Flavodoxin from Actinomycetes poses a mixed chemical problem. The site considered here joins the face of a helix, where greasy side chains sit among charged ones, to a cluster of loops rich in glycine and proline, where much of what is on offer is exposed backbone. A binder has to bury nonpolar surface on the helix, avoid clashes of charge around it, and still satisfy polar groups in the loops. Flavodoxins are small electron-transfer proteins that carry a flavin cofactor.

Every structure and binding outcome described here came from a structure prediction model; none was measured, and whether any of these designs really binds is unknown.

The target sequence: MTILVTAGSKHGATAEMAQRIGSVIAGRGIEVDVRSPAAIDSVDGYNGFVIGSAVYAGHWTKDVMGFIDRFGSALGSRPVWLFSSGPIGDPPKPDEEPVDVAEITIETMARQHRVFAGCLDKAKLSFGERAIVTAFRAPYGDFRDWAAIEAWGGRRSPTR

The starting binder, a minibinder of 69 residues: MSLAEKLRTLENAFREIDRSELPEDVKERLKAFLRKEVLEKGPTWAEVLGAIKAVIEVYRSGRFGSVPQ

In silico complex, binder last:
């Protein structure tokens, strides 16, 4: 029994969430494969899927959207769980669901979509991203709730 | 990059910002950011224009907390 965990991530914060989710699942005795969306060439060997993304301007990243385009309808009746990483601030401000999530949910027959607070690391931002942060007064920091991420991740099981 | 080149870059950048639909407070913060970055670091015009377009894109989305992570 193997669960695929994959996440679209630009600067690594969402990829770290995917790794942590994978580690919690593995700690419960379930085989897990954590891969970037671009590295996945087949979904046939998996019994369940955790698929997430960082959010930019309301959208999931291009690489995970490419994965959904290739494989989303082929996941069959296997369980699919979705997550997004985006809200920042202390406390993180609530945000609306990303624009893409309704269609992804329908296509993959996902059981749940969960939004988690993200991380905005000053050292990793491009010039354009620093412009955005400054223009809109977005707060820097790591706002991720690892206890919530781990609790959610630990409930992912292909037998349920 | 010479001071003259930096000032030309800023003149072009401020013209692009002023033509945009961005709110005035956003325009002012973006101009202040670009003034500092261009004078200190000398980014290319392509980098500056890309940053302006990125800010406009986020504004148009209505989802201001959306920065890639």

On the target, the helical part of the site runs from Phe127 to Phe136, with Arg137 and Ala138 just beyond. The binder laid its helices 2 and 3 against it. Phe33 and Leu34 of helix 2 packed on Phe127, Glu37 formed a salt bridge with the target's Arg130, and Val55 and Val58 of helix 3 covered Ile132 and Phe136. The binder's C-terminal tail ran into the loops, where Gln69 hydrogen-bonded with several backbone groups between His11 and Cys119. This design was the first template.

The first candidate carried A54F, in the middle of helix 3. It ranked worse than the template, which was kept. Ala54 had made a small contact with the target's Ile132. Phe54 kept that contact and added Tyr56, Gly128 and Glu129, but elsewhere the binder's Arg63 lost its salt bridge with Glu96. A plausible reading is that the bulky ring fitted poorly where a small side chain had sat, so extra contacts did not bring a better predicted interface.

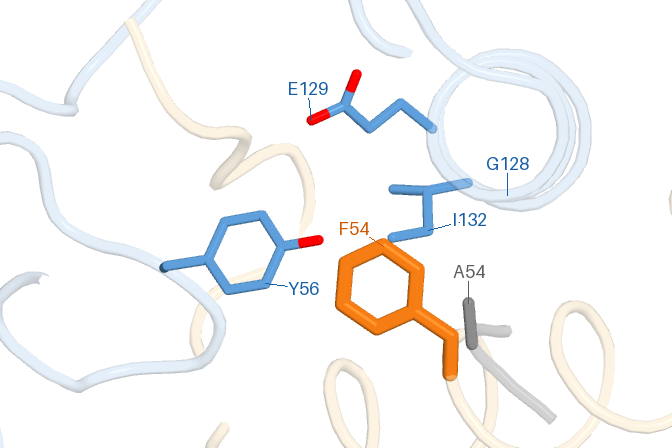
Close-up of A54F, with the old side chain gray, the new one orange, and the target's Tyr56, Gly128, Glu129 and Ile132 blue. Dashes in these pictures mark polar contacts in a single prediction; the discussion ignores those that don't recur across predictions.

The next candidate combined F33Y, on helix 2, with R63K, in the loop after helix 3. Predicted affinity was about unchanged, and the template stayed. Tyr33 held all of Phe33's packing, on Phe127, Arg130, Ala131 and Thr134, and added a hydrogen bond to the backbone of Phe127. Lys63 gave up Arg63's salt bridge with Glu96 and its hydrogen bonds to the backbone of Glu96 and Glu97, touching Gly58 and Val99 instead. The two effects may have offset each other, but the pair cannot be separated.

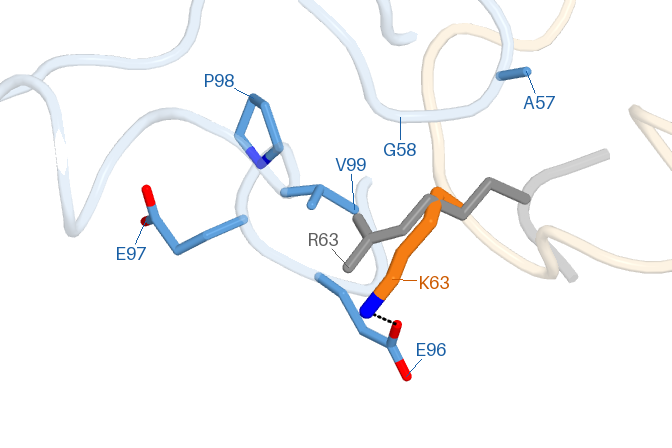
Close-up of R63K, with the target's Ala57, Gly58, Glu96, Glu97, Pro98 and Val99.

F64Y changed a second aromatic residue, in the same loop. The modelled interface was neither better nor worse, so the template did not change. Phe64 had packed on the target's Phe136, and Tyr64 did the same. The added hydroxyl found no recorded partner, and keeping the aromatic ring probably explains the even result.

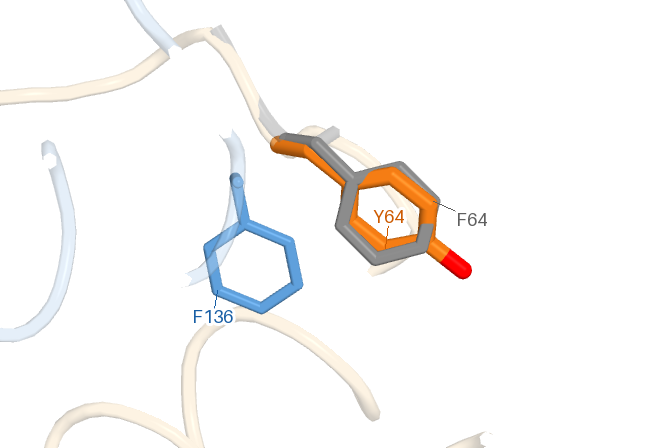
Close-up of F64Y, with the target's Phe136.

E57K reversed a charge on helix 3. It was predicted to bind about as well as the template, which was retained. Glu57 had only grazed the target's Tyr56, while Lys57 packed on Ala57. Neither residue had a charged partner, so this position probably sits too near the edge of the interface for its charge to matter much.

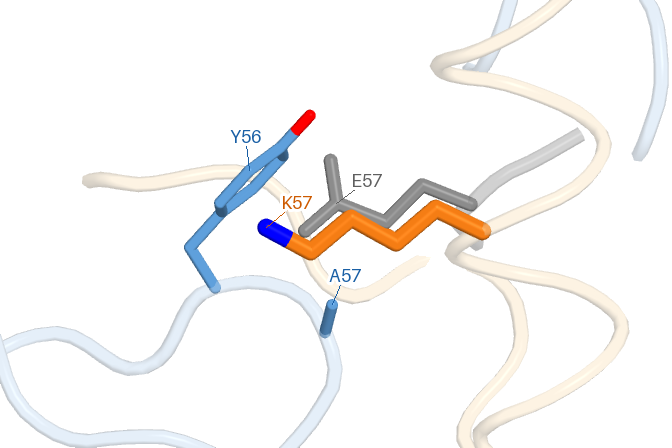
Close-up of E57K, with the target's Tyr56 and Ala57.

E47M replaced a charged side chain with a nonpolar one near the start of helix 3. The candidate ranked level with the template, and the mutation was not carried forward. Glu47 had made only a marginal contact with the target's Phe127; Met47 packed against it properly. Since Phe127 was already covered by several binder residues, one more nonpolar neighbour may have added little.

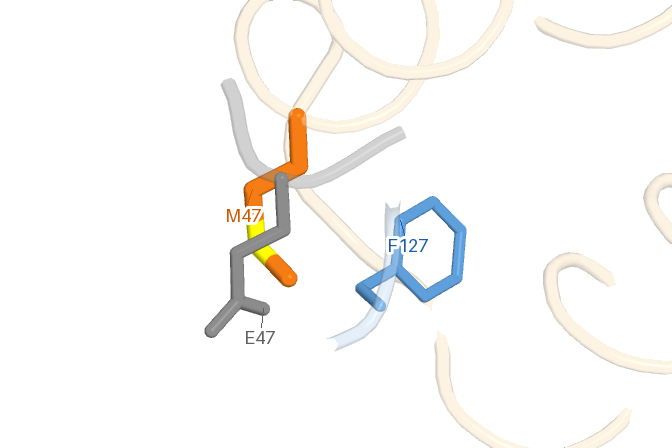
Close-up of E47M, with the target's Phe127.

V55M lengthened a side chain at the centre of helix 3. It was predicted to impair binding, and the template stood. Both Val55 and Met55 packed on the target's Ala131, Ile132, Ala135 and Phe136, so the contacts at this position do not explain the loss. The changes lay around it: Ala54 no longer packed on Ile132, Ser61 left Ala57, and Arg63 left Gly58. The longer side chain may have disturbed how its neighbours settled.

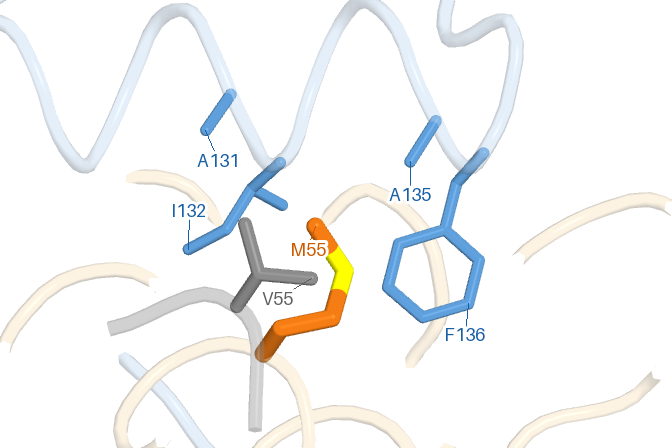
Close-up of V55M, with the target's Ala131, Ile132, Ala135 and Phe136.

V58L enlarged another nonpolar side chain, one turn further along helix 3. This candidate ranked better and became the new template. Val58 had packed on the target's Ile132 and Phe136; Leu58 kept both and reached Ala57 as well. Some contacts in the tail were exchanged, with Gln69 losing its backbone hydrogen bonds to Ser9 and Gly12 but gaining packing on Gly86. The likely reason for the predicted gain is the extra nonpolar surface buried by leucine.

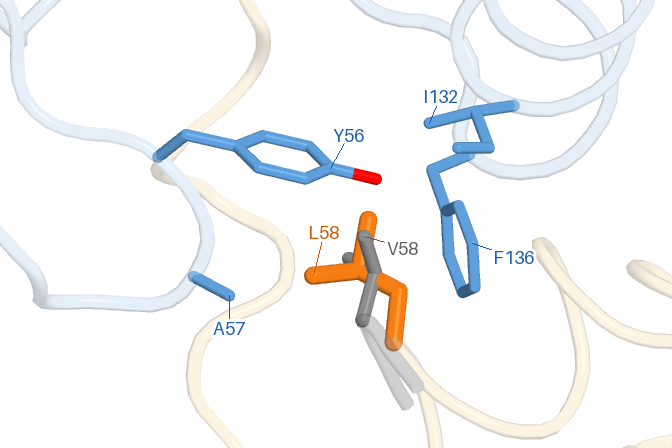
Close-up of V58L, with the target's Tyr56, Ala57, Ile132 and Phe136.

P43A and V67R came together, the first in the loop before helix 3 and the second in the C-terminal tail. The predicted loss was large, and the template was kept. Ala43 still packed on the target's Phe127, as Pro43 had. Val67 had packed on Leu120 and Ala138, whereas Arg67 left both and hardly met Glu96. The whole pose also shifted, and Val48 lost its contact with Phe127. Trading a nonpolar side chain for a charged one in the tail is a reasonable suspect, though the pair was never split.

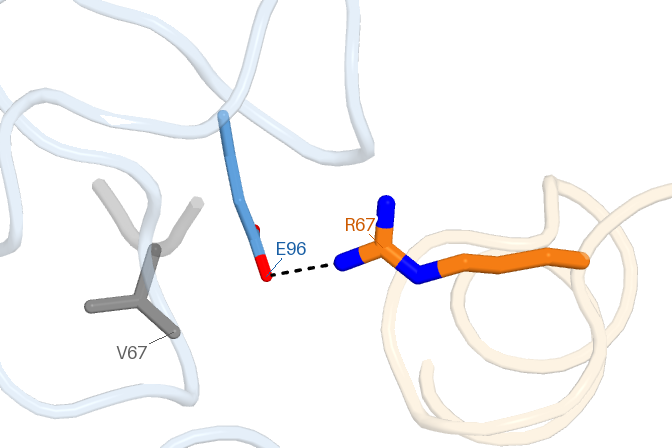
Close-up of V67R, with the old binder laid onto the new pose and the target's Glu96.

G65W and S66P changed two neighbouring residues in the loop leading to the tail. The modelled interface improved, and both mutations entered the template. Gly65 had made no steady contact with the target. Trp65 packed across Val55, Tyr56, Ala57, Gly58, Gly86, Pro87, Pro94, Glu96 and Pro98, and its backbone paired with that of Ala57. Ser66 had previously made that backbone pairing, along with a hydrogen bond to the backbone of Gly58; Pro66 made neither and only skimmed the target. The large aromatic surface of tryptophan probably outweighed those losses, but this candidate alone does not show what the proline contributed.

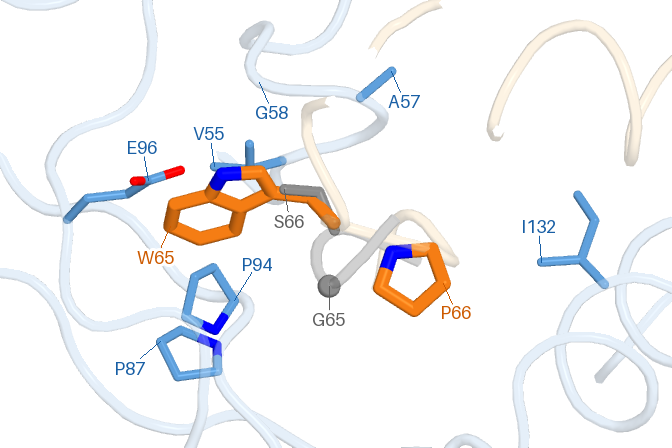
Close-up of G65W and S66P, with the target's Val55, Ala57, Gly58, Pro87, Pro94, Glu96 and Ile132.

R29E reversed a charge on helix 2. It ranked better than the template and replaced it. Arg29 had hydrogen-bonded to the backbone of the target's Ala135, but it also sat close to Arg137, a residue of the same charge. Glu29 gave up that hydrogen bond, kept its packing on Ala135 and Arg137, and formed a salt bridge with Arg137. Removing the repulsion between two positive charges is the simplest explanation.

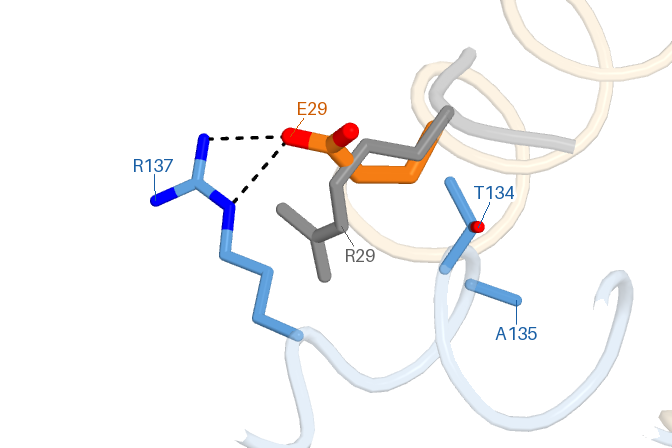
Close-up of R29E, with the target's Thr134, Ala135 and Arg137.

W65Y exchanged one aromatic residue for a smaller one in the loop. The candidate was expected to have lower affinity, and Trp65 remained in the template. There, Trp65 packed broadly over the loops and hydrogen-bonded to the target's Glu96. Tyr65 kept the backbone pairing with Ala57 and much of the packing, and its side chain hydrogen-bonded to the backbone of Glu96, but it no longer packed on Ala57, Glu96 or Pro98. Its smaller ring probably left part of this surface uncovered.

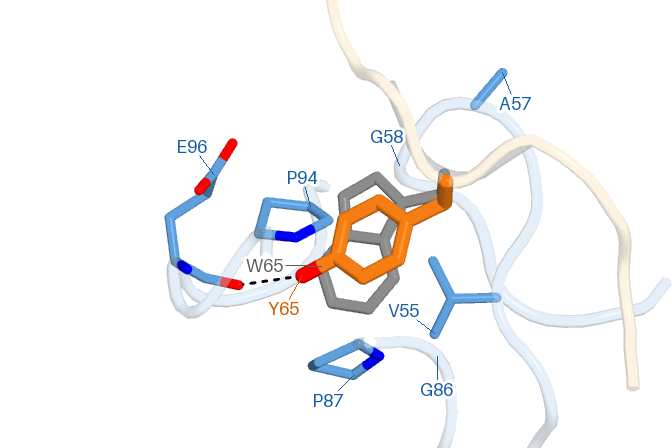
Close-up of W65Y, with the target's Val55, Ala57, Gly58, Gly86, Pro87, Pro94 and Glu96.

P43K and R63K added a lysine before helix 3 and swapped one positive residue for another after it. Predicted binding held steady, and neither mutation was adopted. Lys43 still packed on the target's Phe127, although it now lay near the like-charged Arg130. Lys63 reproduced Arg63's packing on Ala57, Gly58 and Val99. With the main contacts at both positions preserved, a level result is unsurprising, though any small opposing effects would be hidden by the pairing.

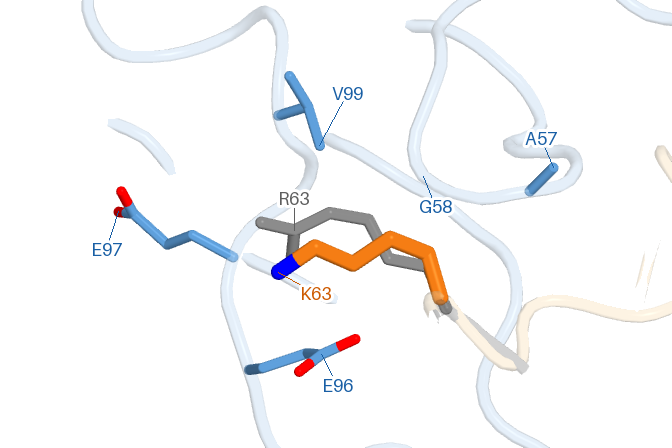
Close-up of R63K, with the target's Ala57, Gly58, Glu96, Glu97 and Val99.

F33I removed the aromatic ring from helix 2 while keeping the residue nonpolar. Predicted affinity fell sharply, and the template was unchanged. Phe33 had packed on the target's Phe127, Arg130, Ala131 and Thr134; Ile33 kept only Thr134, and the binder's Val55 lost its contact with Ala131. Isoleucine is smaller and has no ring, so it probably could not fill the space that phenylalanine had occupied.

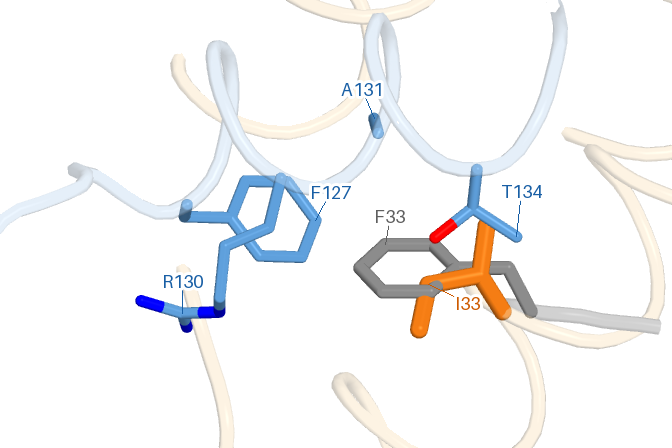
Close-up of F33I, with the target's Phe127, Arg130, Ala131 and Thr134.

E47I and R63I put isoleucine at two positions, one near the start of helix 3 and one in the loop after it. The modelled interface deteriorated badly, and the template was retained. Ile47 gained packing on the target's Phe127, while Val48 lost its own. Ile63 held on to Ala57 but not Gly58 or Val99, and nearby Trp65 lost both its hydrogen bond and its packing on Glu96. The loss of a positive, polar side chain at position 63 may have contributed, but the two mutations were not tested apart.

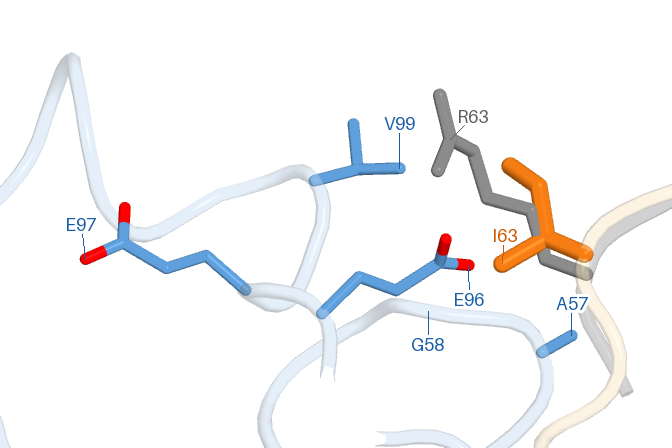
Close-up of R63I, with the target's Ala57, Gly58, Glu96, Glu97 and Val99.

F33W kept an aromatic residue on helix 2 but made it larger. It ranked about even with the template, which stayed in place. Trp33 packed on the same four target residues as Phe33: Phe127, Arg130, Ala131 and Thr134. The extra size brought no new partner, which fits a position that needs an aromatic ring but is not particular about which one.

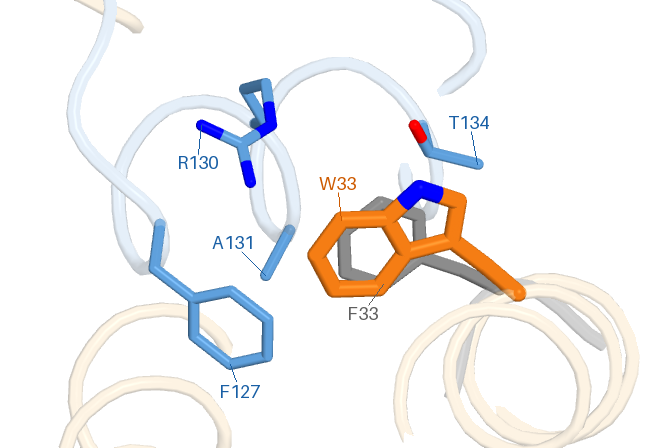
Close-up of F33W, with the target's Phe127, Arg130, Ala131 and Thr134.

E29N replaced the negative charge on helix 2 with a neutral polar group. No clear change in binding was predicted, and Glu29 was kept. Asn29 lost the salt bridge with the target's Arg137 but hydrogen-bonded to it, and also to the backbone of Ala135. It seems that avoiding a positive charge here matters more than having a full negative one.

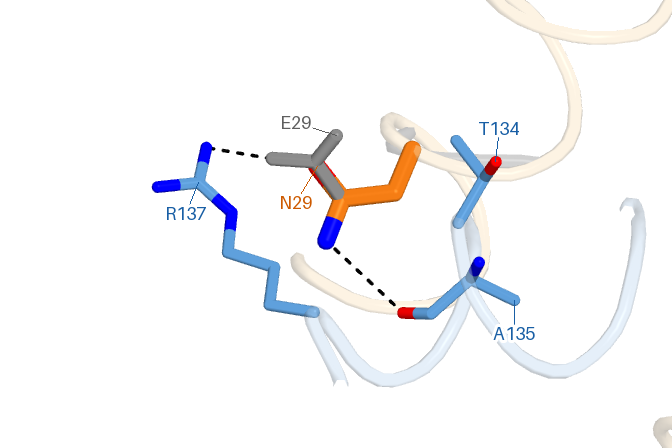
Close-up of E29N, with the target's Thr134, Ala135 and Arg137.

W65Q put a polar, non-aromatic side chain in the loop. It was predicted to weaken binding severely, so the template kept Trp65. Gln65 packed only on the target's Val55 and Pro94 and hydrogen-bonded to the backbone of Gly58. The broad packing of Trp65, its backbone pairing with Ala57 and its hydrogen bond to Glu96 were all gone. One new hydrogen bond probably could not make up for so much lost aromatic surface.

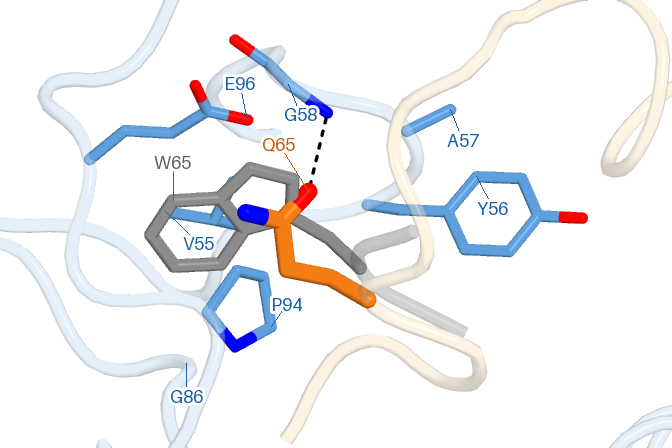
Close-up of W65Q, with the target's Val55, Tyr56, Ala57, Gly58, Gly86, Pro94 and Glu96.

The best design overall was therefore the starting binder with V58L, G65W, S66P and R29E. It ranked far better than the start, and the model was confident in its predicted interface.

The final binder: MSLAEKLRTLENAFREIDRSELPEDVKEELKAFLRKEVLEKGPTWAEVLGAIKAVIELYRSGRFWPVPQ

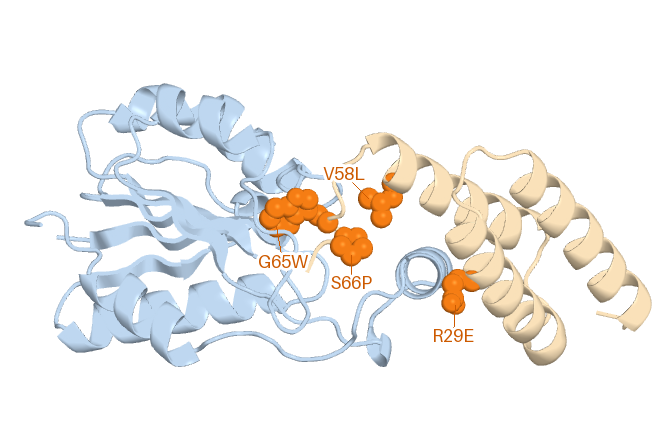
The whole final complex, with the target pale blue, the binder pale orange, and the side chains that differ from the start shown as orange spheres.

Taken together, the predictions favor a binder that covers the target's helix with well-fitted nonpolar side chains and its loops with one large aromatic residue. Position 33 needs an aromatic ring against Phe127, Ala131 and Thr134: phenylalanine, tyrosine and tryptophan ranked alike, the tyrosine tested alongside R63K, while isoleucine cost a great deal. On helix 3, leucine suits position 58, but more bulk is not a general rule, since phenylalanine at 54 and methionine at 55 both ranked worse.

In the loops, position 65 favors tryptophan over tyrosine, and tyrosine over glutamine, over the surface from Val55 to Pro98. The proline at 66 came with that tryptophan, so its own value remains open. At position 29, beside Arg137, glutamate or asparagine is preferred to arginine. Lysine appears tolerated in place of arginine at 63, whereas isoleucine there is doubtful, having failed only in company with E47I. A charged residue at 67 is also best avoided, with the same caution, because V67R was tried only with P43A. Positions 47, 57 and 64 accepted the single mutations tried there with little predicted effect, which makes them weaker places to look for gains.